Reading a nanobody interface, swap by swap

A single valine, on a strand of a ribosomal subunit interface protein from a Gemmatimonadota bacterium, lies where the starting nanobody's CDR1 and CDR3 loops meet their target. Around it are other strand residues, several loops and an arginine-bearing helix.

The target, possibly one domain of the full protein: MEVRITSRHSTLSESLRDRAEDLLSKLNKYGARISVVEMIFDEGKNSKNIEGILHIDGRDPIVAAGAGYDFNEALGQVNDRLKRQLRKLQEQVADHRALSRAEALSQE

The starting nanobody: QVQLVESGGGLVQAGDSLRLSCAASGLTDSIKLMGWFRQAPGREREFVASISRRRDFTYGTDSVKGRFAISRDNAKNTMYLQMNSLKPEDTAVYYCAAFAVSSDDYQLIYWGQGTQVTVSS

A model of the two together, with the target as the first chain:
């Protein structure tokens, strides 16, 4: 998994980068083959903003965003949203397998 | 509202190149990624390549990596897919797509109407 963390308008602190990398490394636990993760930090007029993009091998990309008073708040939001979308993908895979097994049994 | 219009498709021979264009209008700040999908007859629509809206970061699937290149021209609000070394397996309808984050923390995808690419042997 390649992790790409950038900032558009300022230098990203080492502690914030380390926290983002730690959170992103845990996304592999959801069973999806994540090829690349991009996270873009930006300072908006009224908020700190983060955009997240997951590129998953053999699947559609996933996009999420977060905003907050500071980047730690925005990072928590985007991480939660990425996790929710990955869980939904896992649930779709599990449901597909259950349906396929049921269909195979009913053919007899 | 969000409108995506593809052009540049056609009939070509294996080994040829084509450049697809996607003219975009009505894009909002919620759009985070632009990309190309394709659908061959009898198959599900599949992701091909994408470019992030705020950066020059691009990504393409393994089957097109090294042959297709995605780019954009912000002045024209147009995204491009340069397709080189085309193979018959690349025959499909190609769709432009825009990926948005909704207020519900869900992802929305806006689609163009598609442009046909046919590659003969």
């Amino acid at each position: 998994m390649e992790v790409r963390i950038t900032s558009r308008h300022s230098t990203l602190s080492e502690s914030l980068r380390d926290r983002a990398e730690d959170l992103l490394s845990k996304l592999n636990k959801y069973g999806a083959r994540i090829s690349v993760v991009e996270m873009i930090f930006d300072e908006g007029k009224n908020s700190k903003n983060i955009e997240g993009i997951l590129h998953i091998d053999g699947r559609d990309p996933i996009v999420a965003a977060g905003a907050g008073y500071d980047f730690n708040e925005a990072l928590g939001q985007v991480n939660d949203r990425l996790k929710r979308q990955l869980r939904k993908l896992q649930e779709q895979v599990a449901d597909h397998r259950a349906l396929s097994r049921a269909e195979a049994l009913s053919q007899e | 509202q969000v409108q995506l219009v593809e052009s540049g498709g056609g009939l070509v021979q294996a080994g040829d190149s084509l450049r697809l264009s996607c003219a975009a209008s009505g894009l909002t700040d919620s759009i985070k990624l632009m990309g190309w999908f394709r659908q061959a007859p009898g198959r599900e629509r599949e992701f091909v390549a994408s470019i992030s809206r705020r950066r020059d970061f691009t990504y393409g699937t393994d089957s097109v990596k090294g042959r297709f290149a995605i780019s954009r021209d912000n002045a024209k609000n147009t995204m491009y897919l340069q397709m080189n070394s085309l193979k018959p397996e690349d025959t499909a309808v190609y769709y432009c797509a825009a990926f948005a984050v909704s207020s519900d923390d869900y992802q929305l995808i806006y689609w163009g109407q598609g442009t046909q690419v046919t590659v003969s042997s």

All structures and changes in binding here are predictions, and none has been measured. Numbering runs sequentially along each chain, with no antibody scheme. Every swap is in the binder, and each mutant is compared with the parent, the best design so far.

Problem. Binder Leu33 in CDR1 rests on target Ile53, Pro61 and Val63, that central valine. Arg54 in CDR2 touches target Glu51 and Arg8, making a backbone hydrogen bond with the latter. What do L33I and R54N do?

Solution. The modelled interaction gets far weaker, and no reliable pose emerges. Isoleucine branches closer to the backbone and asparagine is shorter and uncharged, so either could spoil the fit.

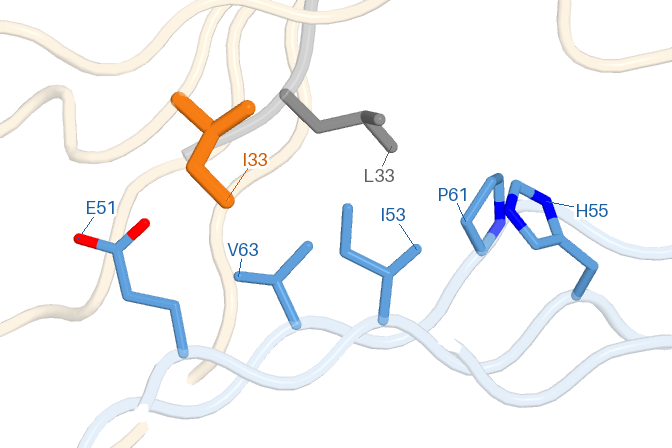
L33I near target Ile53, Pro61 and Val63, with the old side chain gray, the new one orange and target residues blue. Dashes in these pictures mark polar contacts in a single prediction; some don't hold up in repeat predictions, and the text doesn't count them.

Problem. Binder Lys32 in CDR1 lies against target Val63 and forms a salt bridge with Glu51. How does K32M fare with L33T next door?

Solution. This mutant also lacks a dependable pose, and its modelled interaction is much weaker. Threonine may be too small and polar for the patch under Leu33, though methionine could share the blame.

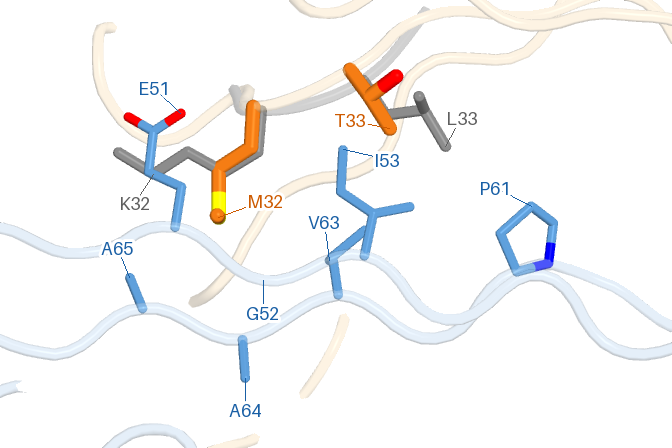
K32M and L33T beside target Glu51, Ile53, Pro61 and Val63.

Problem. In CDR3, Phe99 covers target Pro61 and Val63, while Asp105 forms salt bridges with target Arg81 and Arg84. What follows from F99L with D105E?

Solution. The modelled interaction weakens sharply, leaving the binder's position uncertain. Glutamate keeps the charge, so the lost aromatic ring is a plausible cause, but the pair does not separate the two.

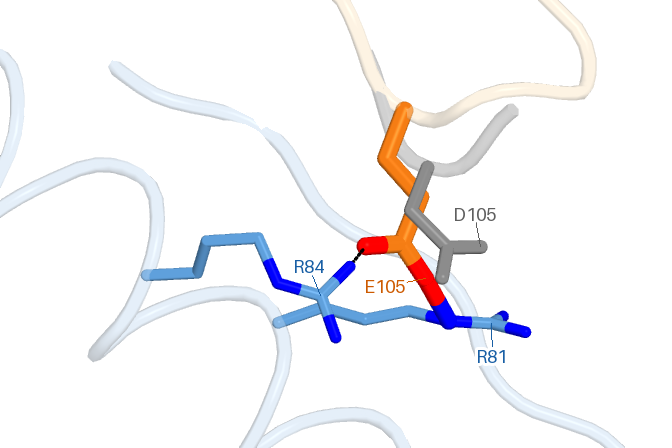
D105E near target Arg81 and Arg84.

Problem. Binder Ser103 in CDR3 has no lasting contact with the target, whereas Asp105 pairs with both arginines. What about S103A and D105G?

Solution. The modelled interaction gets stronger, and this mutant becomes the parent. Ala103 stays clear and Gly105 only grazes the arginines. Binder Tyr106 also lets go of target Lys88, and Gln107 loses its hydrogen bond to the target's Pro61 backbone. These losses do not explain a gain; perhaps the loop adopts a more comfortable shape.

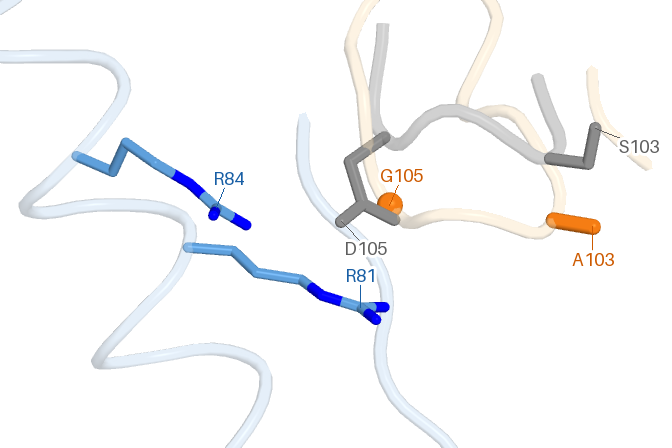
D105G and S103A, with target Arg81 and Arg84.

Problem. Binder Tyr59 in CDR2 hydrogen-bonds to target Ser35 and lies against Val36 and His55. What happens when Y59I joins L33I, on the patch of target Ile53, Pro61 and Val63?

Solution. A far weaker modelled interaction results, with a shifted pose. Ile33 retains only target Pro61, and Ile59 keeps Val36 and His55 but cannot hydrogen-bond to Ser35. New contacts, including a salt bridge from binder Arg55 to target Glu38, evidently fail to compensate.

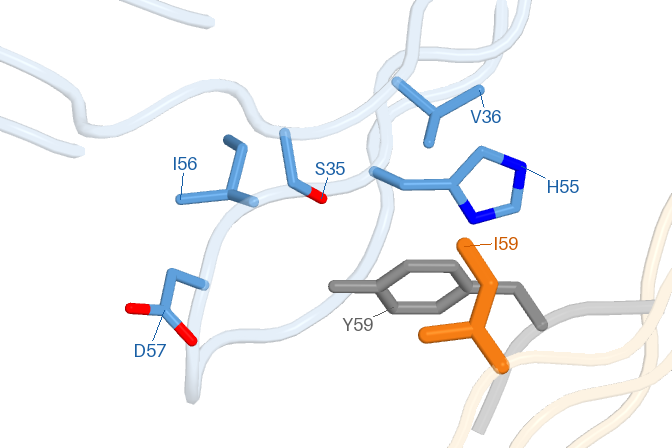
Y59I near target Ser35, Val36 and His55.

Problem. Tyr59 reaches target Ser35, Val36 and His55, and Phe99 sits over target Pro61 and Val63. How do Y59S and F99M compare?

Solution. The modelled interaction is much weaker, and no convincing pose is found. Serine offers a hydroxyl without tyrosine's reach, and methionine is hydrophobic without being flat. Losing either ring could be responsible.

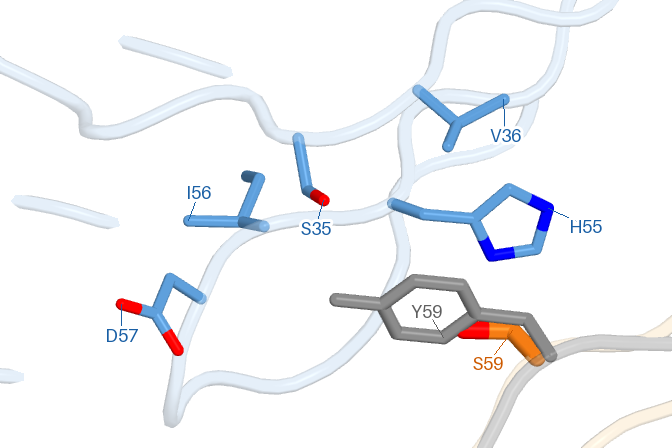
Y59S laid onto the earlier design's pose, near target Ser35, Val36 and His55.

Problem. With the same two rings on the same target residues, what do Y59M and F99L give?

Solution. Again the modelled interaction gets far weaker, with no trustworthy placement. Both replacements are sizeable and nonpolar, which suggests that hydrophobicity alone is insufficient at one or both positions.

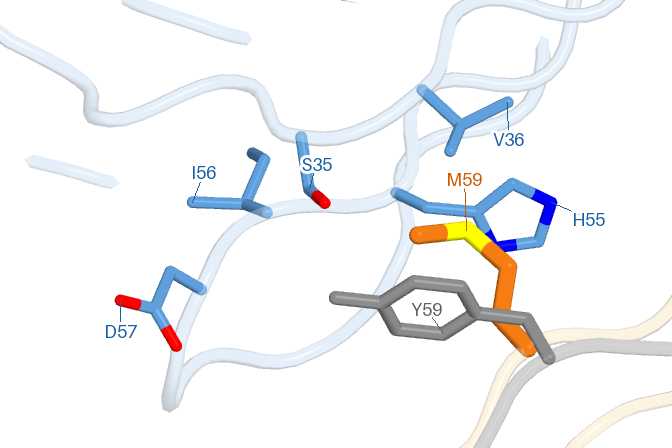
Y59M laid onto the earlier design's pose, beside target Ser35, Val36 and His55.

Problem. In the parent's CDR3, Asp104 brushes target Arg81 and Tyr106 brushes target Arg84. What is the effect of D104K with Y106H?

Solution. The modelled interaction is essentially unchanged, so the parent stays. Lys104 still skims the arginine, and His106 makes no steady contact. Tolerance of a charge reversal suggests that this stretch contributes little directly.

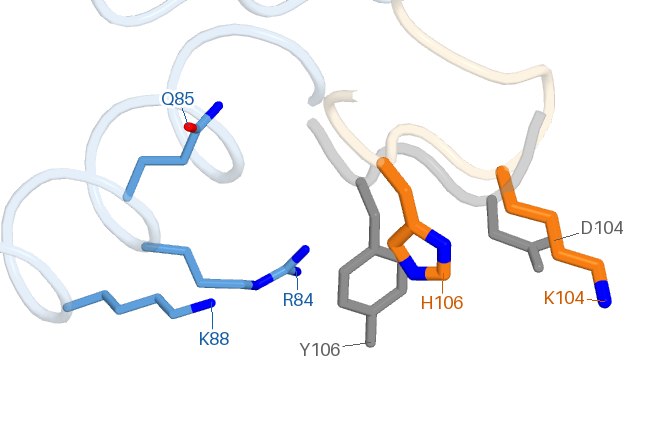
Y106H and D104K, with target Arg84, Gln85 and Lys88.

Problem. Binder Arg55 in CDR2 touches target Ile40 and hydrogen-bonds to the Ser7 backbone, close to target Arg8. Ile109 in CDR3 has no steady contact. Where do R55S and I109T lead?

Solution. They give a stronger modelled interaction, and both pass into the new parent. Ser55 hydrogen-bonds to target Glu38, Thr109 stays off the target, and binder framework Arg45 gains a salt bridge with target Asp60. Removing a positive charge near target Arg8 may help, although that swap is not tested alone.

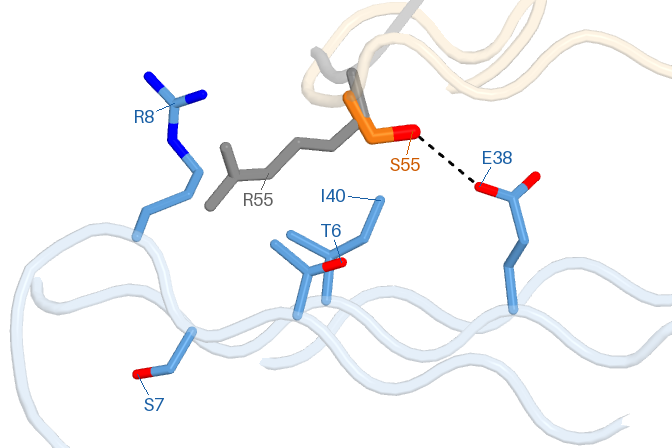
R55S among target Ser7, Arg8, Glu38 and Ile40.

Problem. Binder Gly105 now makes a backbone hydrogen bond with target Arg84, and Thr109 has no lasting contact. What if G105D and T109I restore the starting residues?

Solution. The modelled interaction holds about level, and the parent is kept. Asp105 regains its salt bridges with target Arg81 and Arg84, while binder Arg45 loses its bridge to target Asp60. The changes may offset each other, or these charge pairs may simply be worth little.

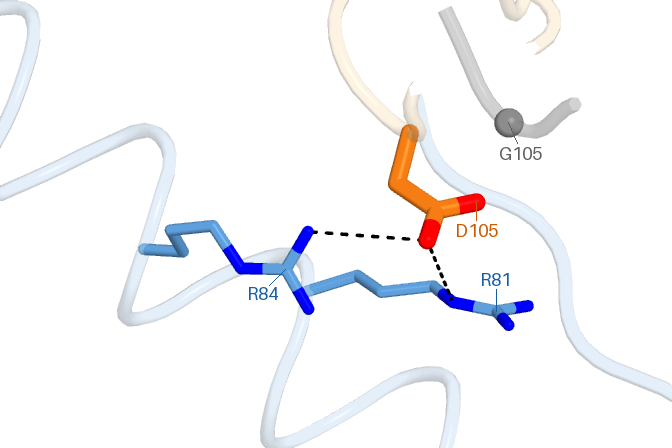
G105D near target Arg81 and Arg84.

Problem. Binder Lys32 still touches target Val63 and pairs with Glu51, and Asp104 just reaches target Arg81. What comes of K32F and D104Q?

Solution. The modelled interaction strengthens, making this the parent. Phe32 gives up the salt bridge but spreads across target Glu51, Ile53, Val63, Ala64 and Ala65, while Gln104 has no steady contact. Binder Gln107 regains its hydrogen bond to the target's Pro61 backbone and touches Ile62, although Leu33 and two framework phenylalanines lose some packing. A broad ring on this largely nonpolar surface is the likely benefit, but the swaps are only seen together.

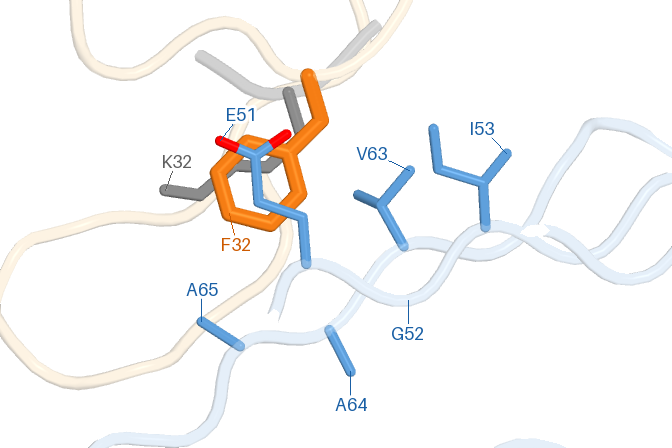
K32F over target Glu51, Ile53, Val63, Ala64 and Ala65.

Problem. Binder Tyr59 retains its hydrogen bond to target Ser35, and Phe99 its hold on target Pro61 and Val63. How do Y59F and F99P fare?

Solution. The modelled interaction gets much weaker. Phe59 touches target Ser35, Val36, His55 and Ile56 but lacks the bonding hydroxyl. Pro99 reaches only target Val63 and also constrains the loop backbone. Either change could account for the drop.

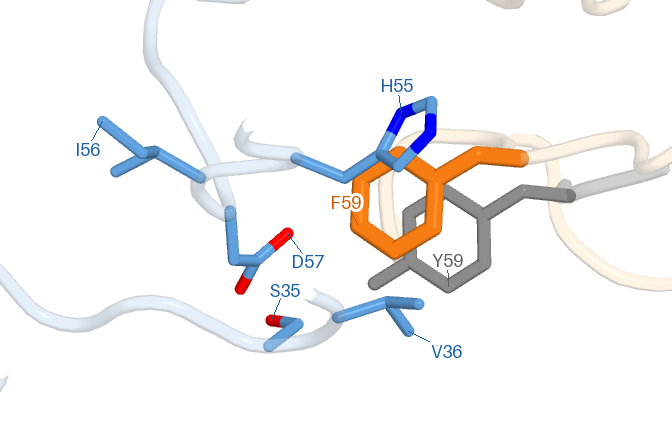
Y59F near target Ser35, Val36, His55 and Ile56.

Problem. In this parent, Leu33 contacts target Ile53, His55 and Pro61, and Ser52 in CDR2 hydrogen-bonds to target Glu38. What do L33H and S52I do?

Solution. The pose moves and the modelled interaction is far weaker. His33 keeps only target Ile53, and Ile52 leans on target Ile40 with no bond to Glu38. The chemistry seems mismatched twice: a polar ring on a mostly hydrophobic patch, and a hydrocarbon beside a carboxylate.

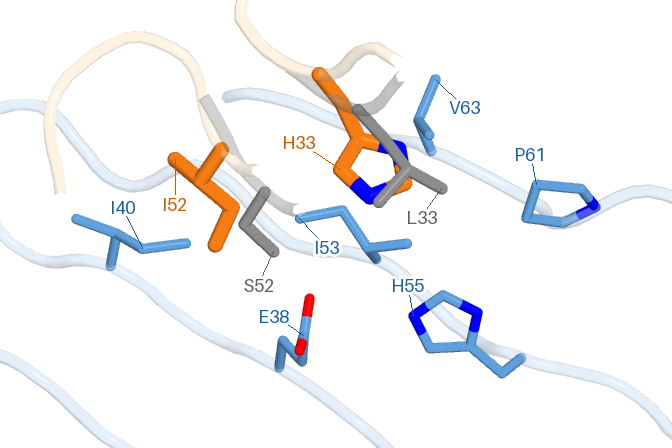
L33H and S52I, with target Glu38, Ile40, Ile53, His55 and Pro61.

Problem. Binder Ser50 in CDR2 lightly touches target His55, near the bond from Ser52 to target Glu38. What results from S50M with S52G?

Solution. The modelled interaction weakens greatly, again in a displaced pose. Met50 presses on target Ile53 and His55, Gly52 has no steady contact, and binder Phe32 leaves target Ala64 and Ala65. Added bulk may push the binder aside just as a hydrogen bond is lost.

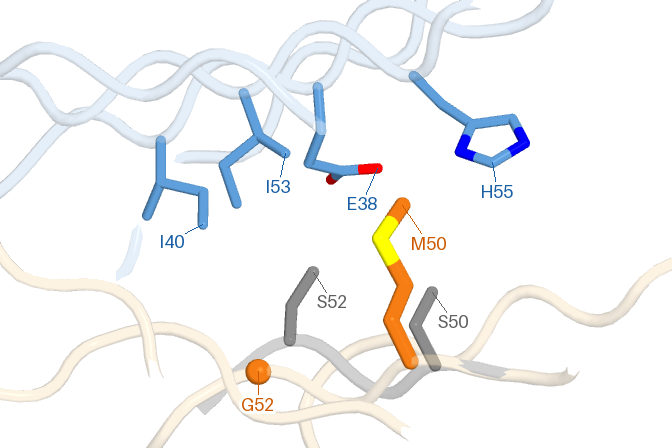
S50M and S52G near target Glu38, Ile53 and His55.

Problem. Binder Ser52 and Ser55 both hydrogen-bond to target Glu38, and Ser55 also touches Ile40. What is the effect of S52T and S55G?

Solution. The modelled interaction is far weaker. Thr52 merely grazes target Arg8, Ile40 and Ile53, and Gly55 loses contact, so neither bonds to Glu38. Binder Arg54 also loses its salt bridge with target Glu51. Threonine keeps a hydroxyl, but its extra methyl may prevent the right orientation.

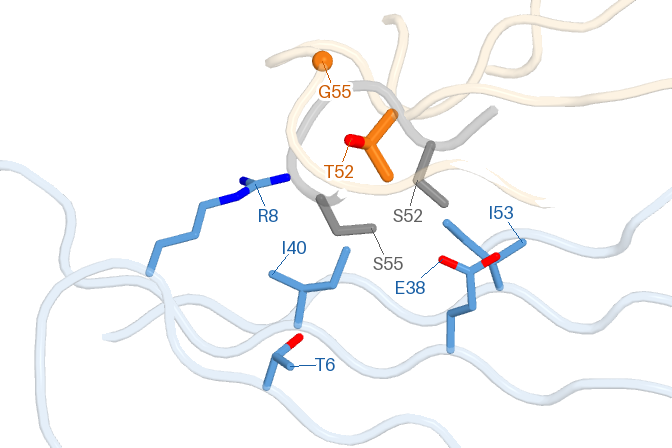
S52T and S55G among target Arg8, Glu38, Ile40 and Ile53.

Problem. In CDR3, Ala100 skims target Val63 and Gly105 skims target Arg81. What do A100F and G105E bring?

Solution. The modelled interaction gets weaker, and the pose shifts. Glu105 forms a salt bridge with target Arg81, but Phe100 hardly touches Val63 despite its size. Binder Phe32 loses target Ile53, and Ser52 loses target Glu38. The new bridge apparently cannot offset disruption on the strands.

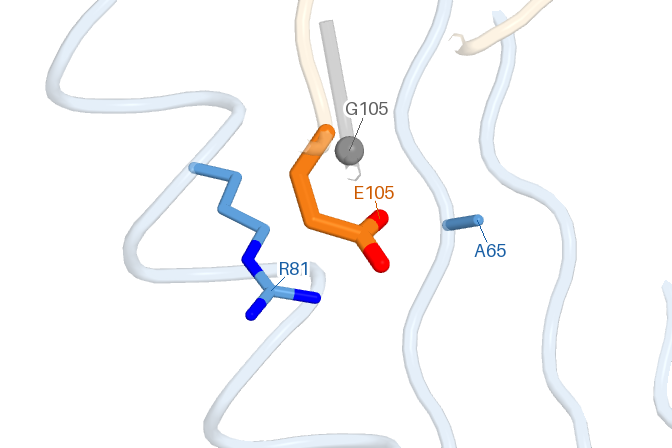
G105E with target Ala65 and Arg81.

Problem. Binder Ser55 bonds to target Glu38 and touches Ile40, while Phe57 in CDR2 lies across target Arg4, Val36 and Glu38. How do S55N and F57V turn out?

Solution. A much weaker modelled interaction follows. Asn55 finds no steady partner, and Val57 has just a backbone hydrogen bond with target Arg4. Binder Asp56 also ends up near the like charge of target Glu38. Losing both a hydrogen bond and the ring's packing probably unsettles CDR2.

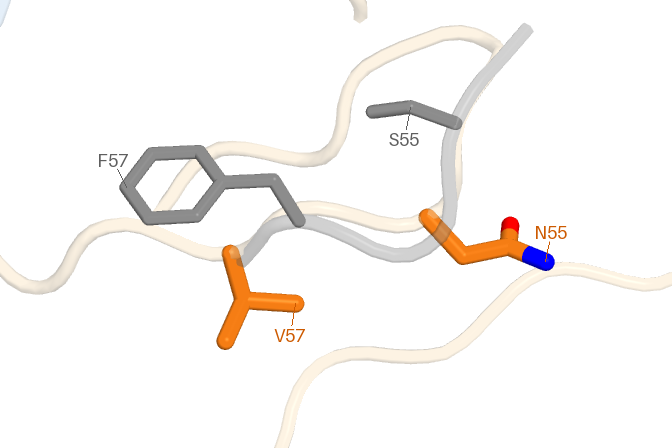
F57V and S55N, with the old binder laid onto the new pose and no target residue close enough to be drawn.

The best design overall carries K32F, R55S, S103A, D104Q, D105G and I109T. Its modelled interaction is far stronger than the starting nanobody's, and its interface is predicted with confidence.

The final nanobody: QVQLVESGGGLVQAGDSLRLSCAASGLTDSIFLMGWFRQAPGREREFVASISRRSDFTYGTDSVKGRFAISRDNAKNTMYLQMNSLKPEDTAVYYCAAFAVSAQGYQLTYWGQGTQVTVSS

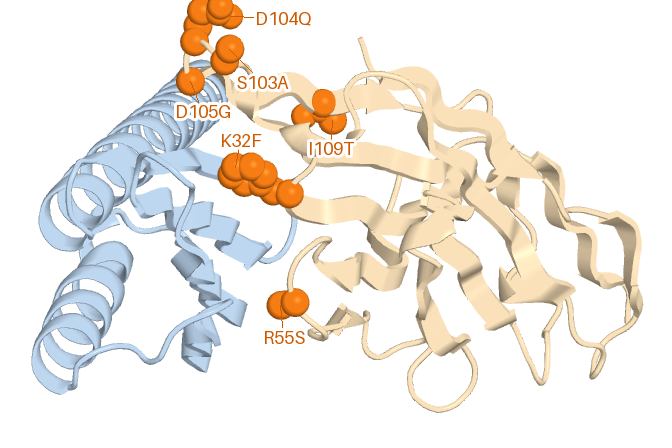
The whole final complex, with the target pale blue, the binder pale orange and side chains that differ from the start as orange spheres.

The predictions favor broad hydrophobic cover of the target surface around Ile53, Pro61, Val63, Ala64 and Ala65, supplied by binder Phe32, Leu33, Phe99 and Val101, with Gln107 bonding to the target backbone. On the neighboring strands they favor small hydroxyls at binder positions 52 and 55 for target Glu38, a ring at binder 57 over target Arg4 and Val36, and tyrosine at binder 59 to reach target Ser35. Binder Arg54 and Arg45 add salt bridges to target Glu51 and Asp60.

Since swaps always come in pairs, these individual preferences remain inferences. The predictions argue against replacing binder Leu33, Ser52, Phe57, Tyr59 or Phe99, even with similar residues, and suggest caution with bulk at binder positions 50 and 100 or extra positive charge near target Arg8. Salt bridges to target Arg81 and Arg84 appear optional, and not worth disturbing the fit on the strands.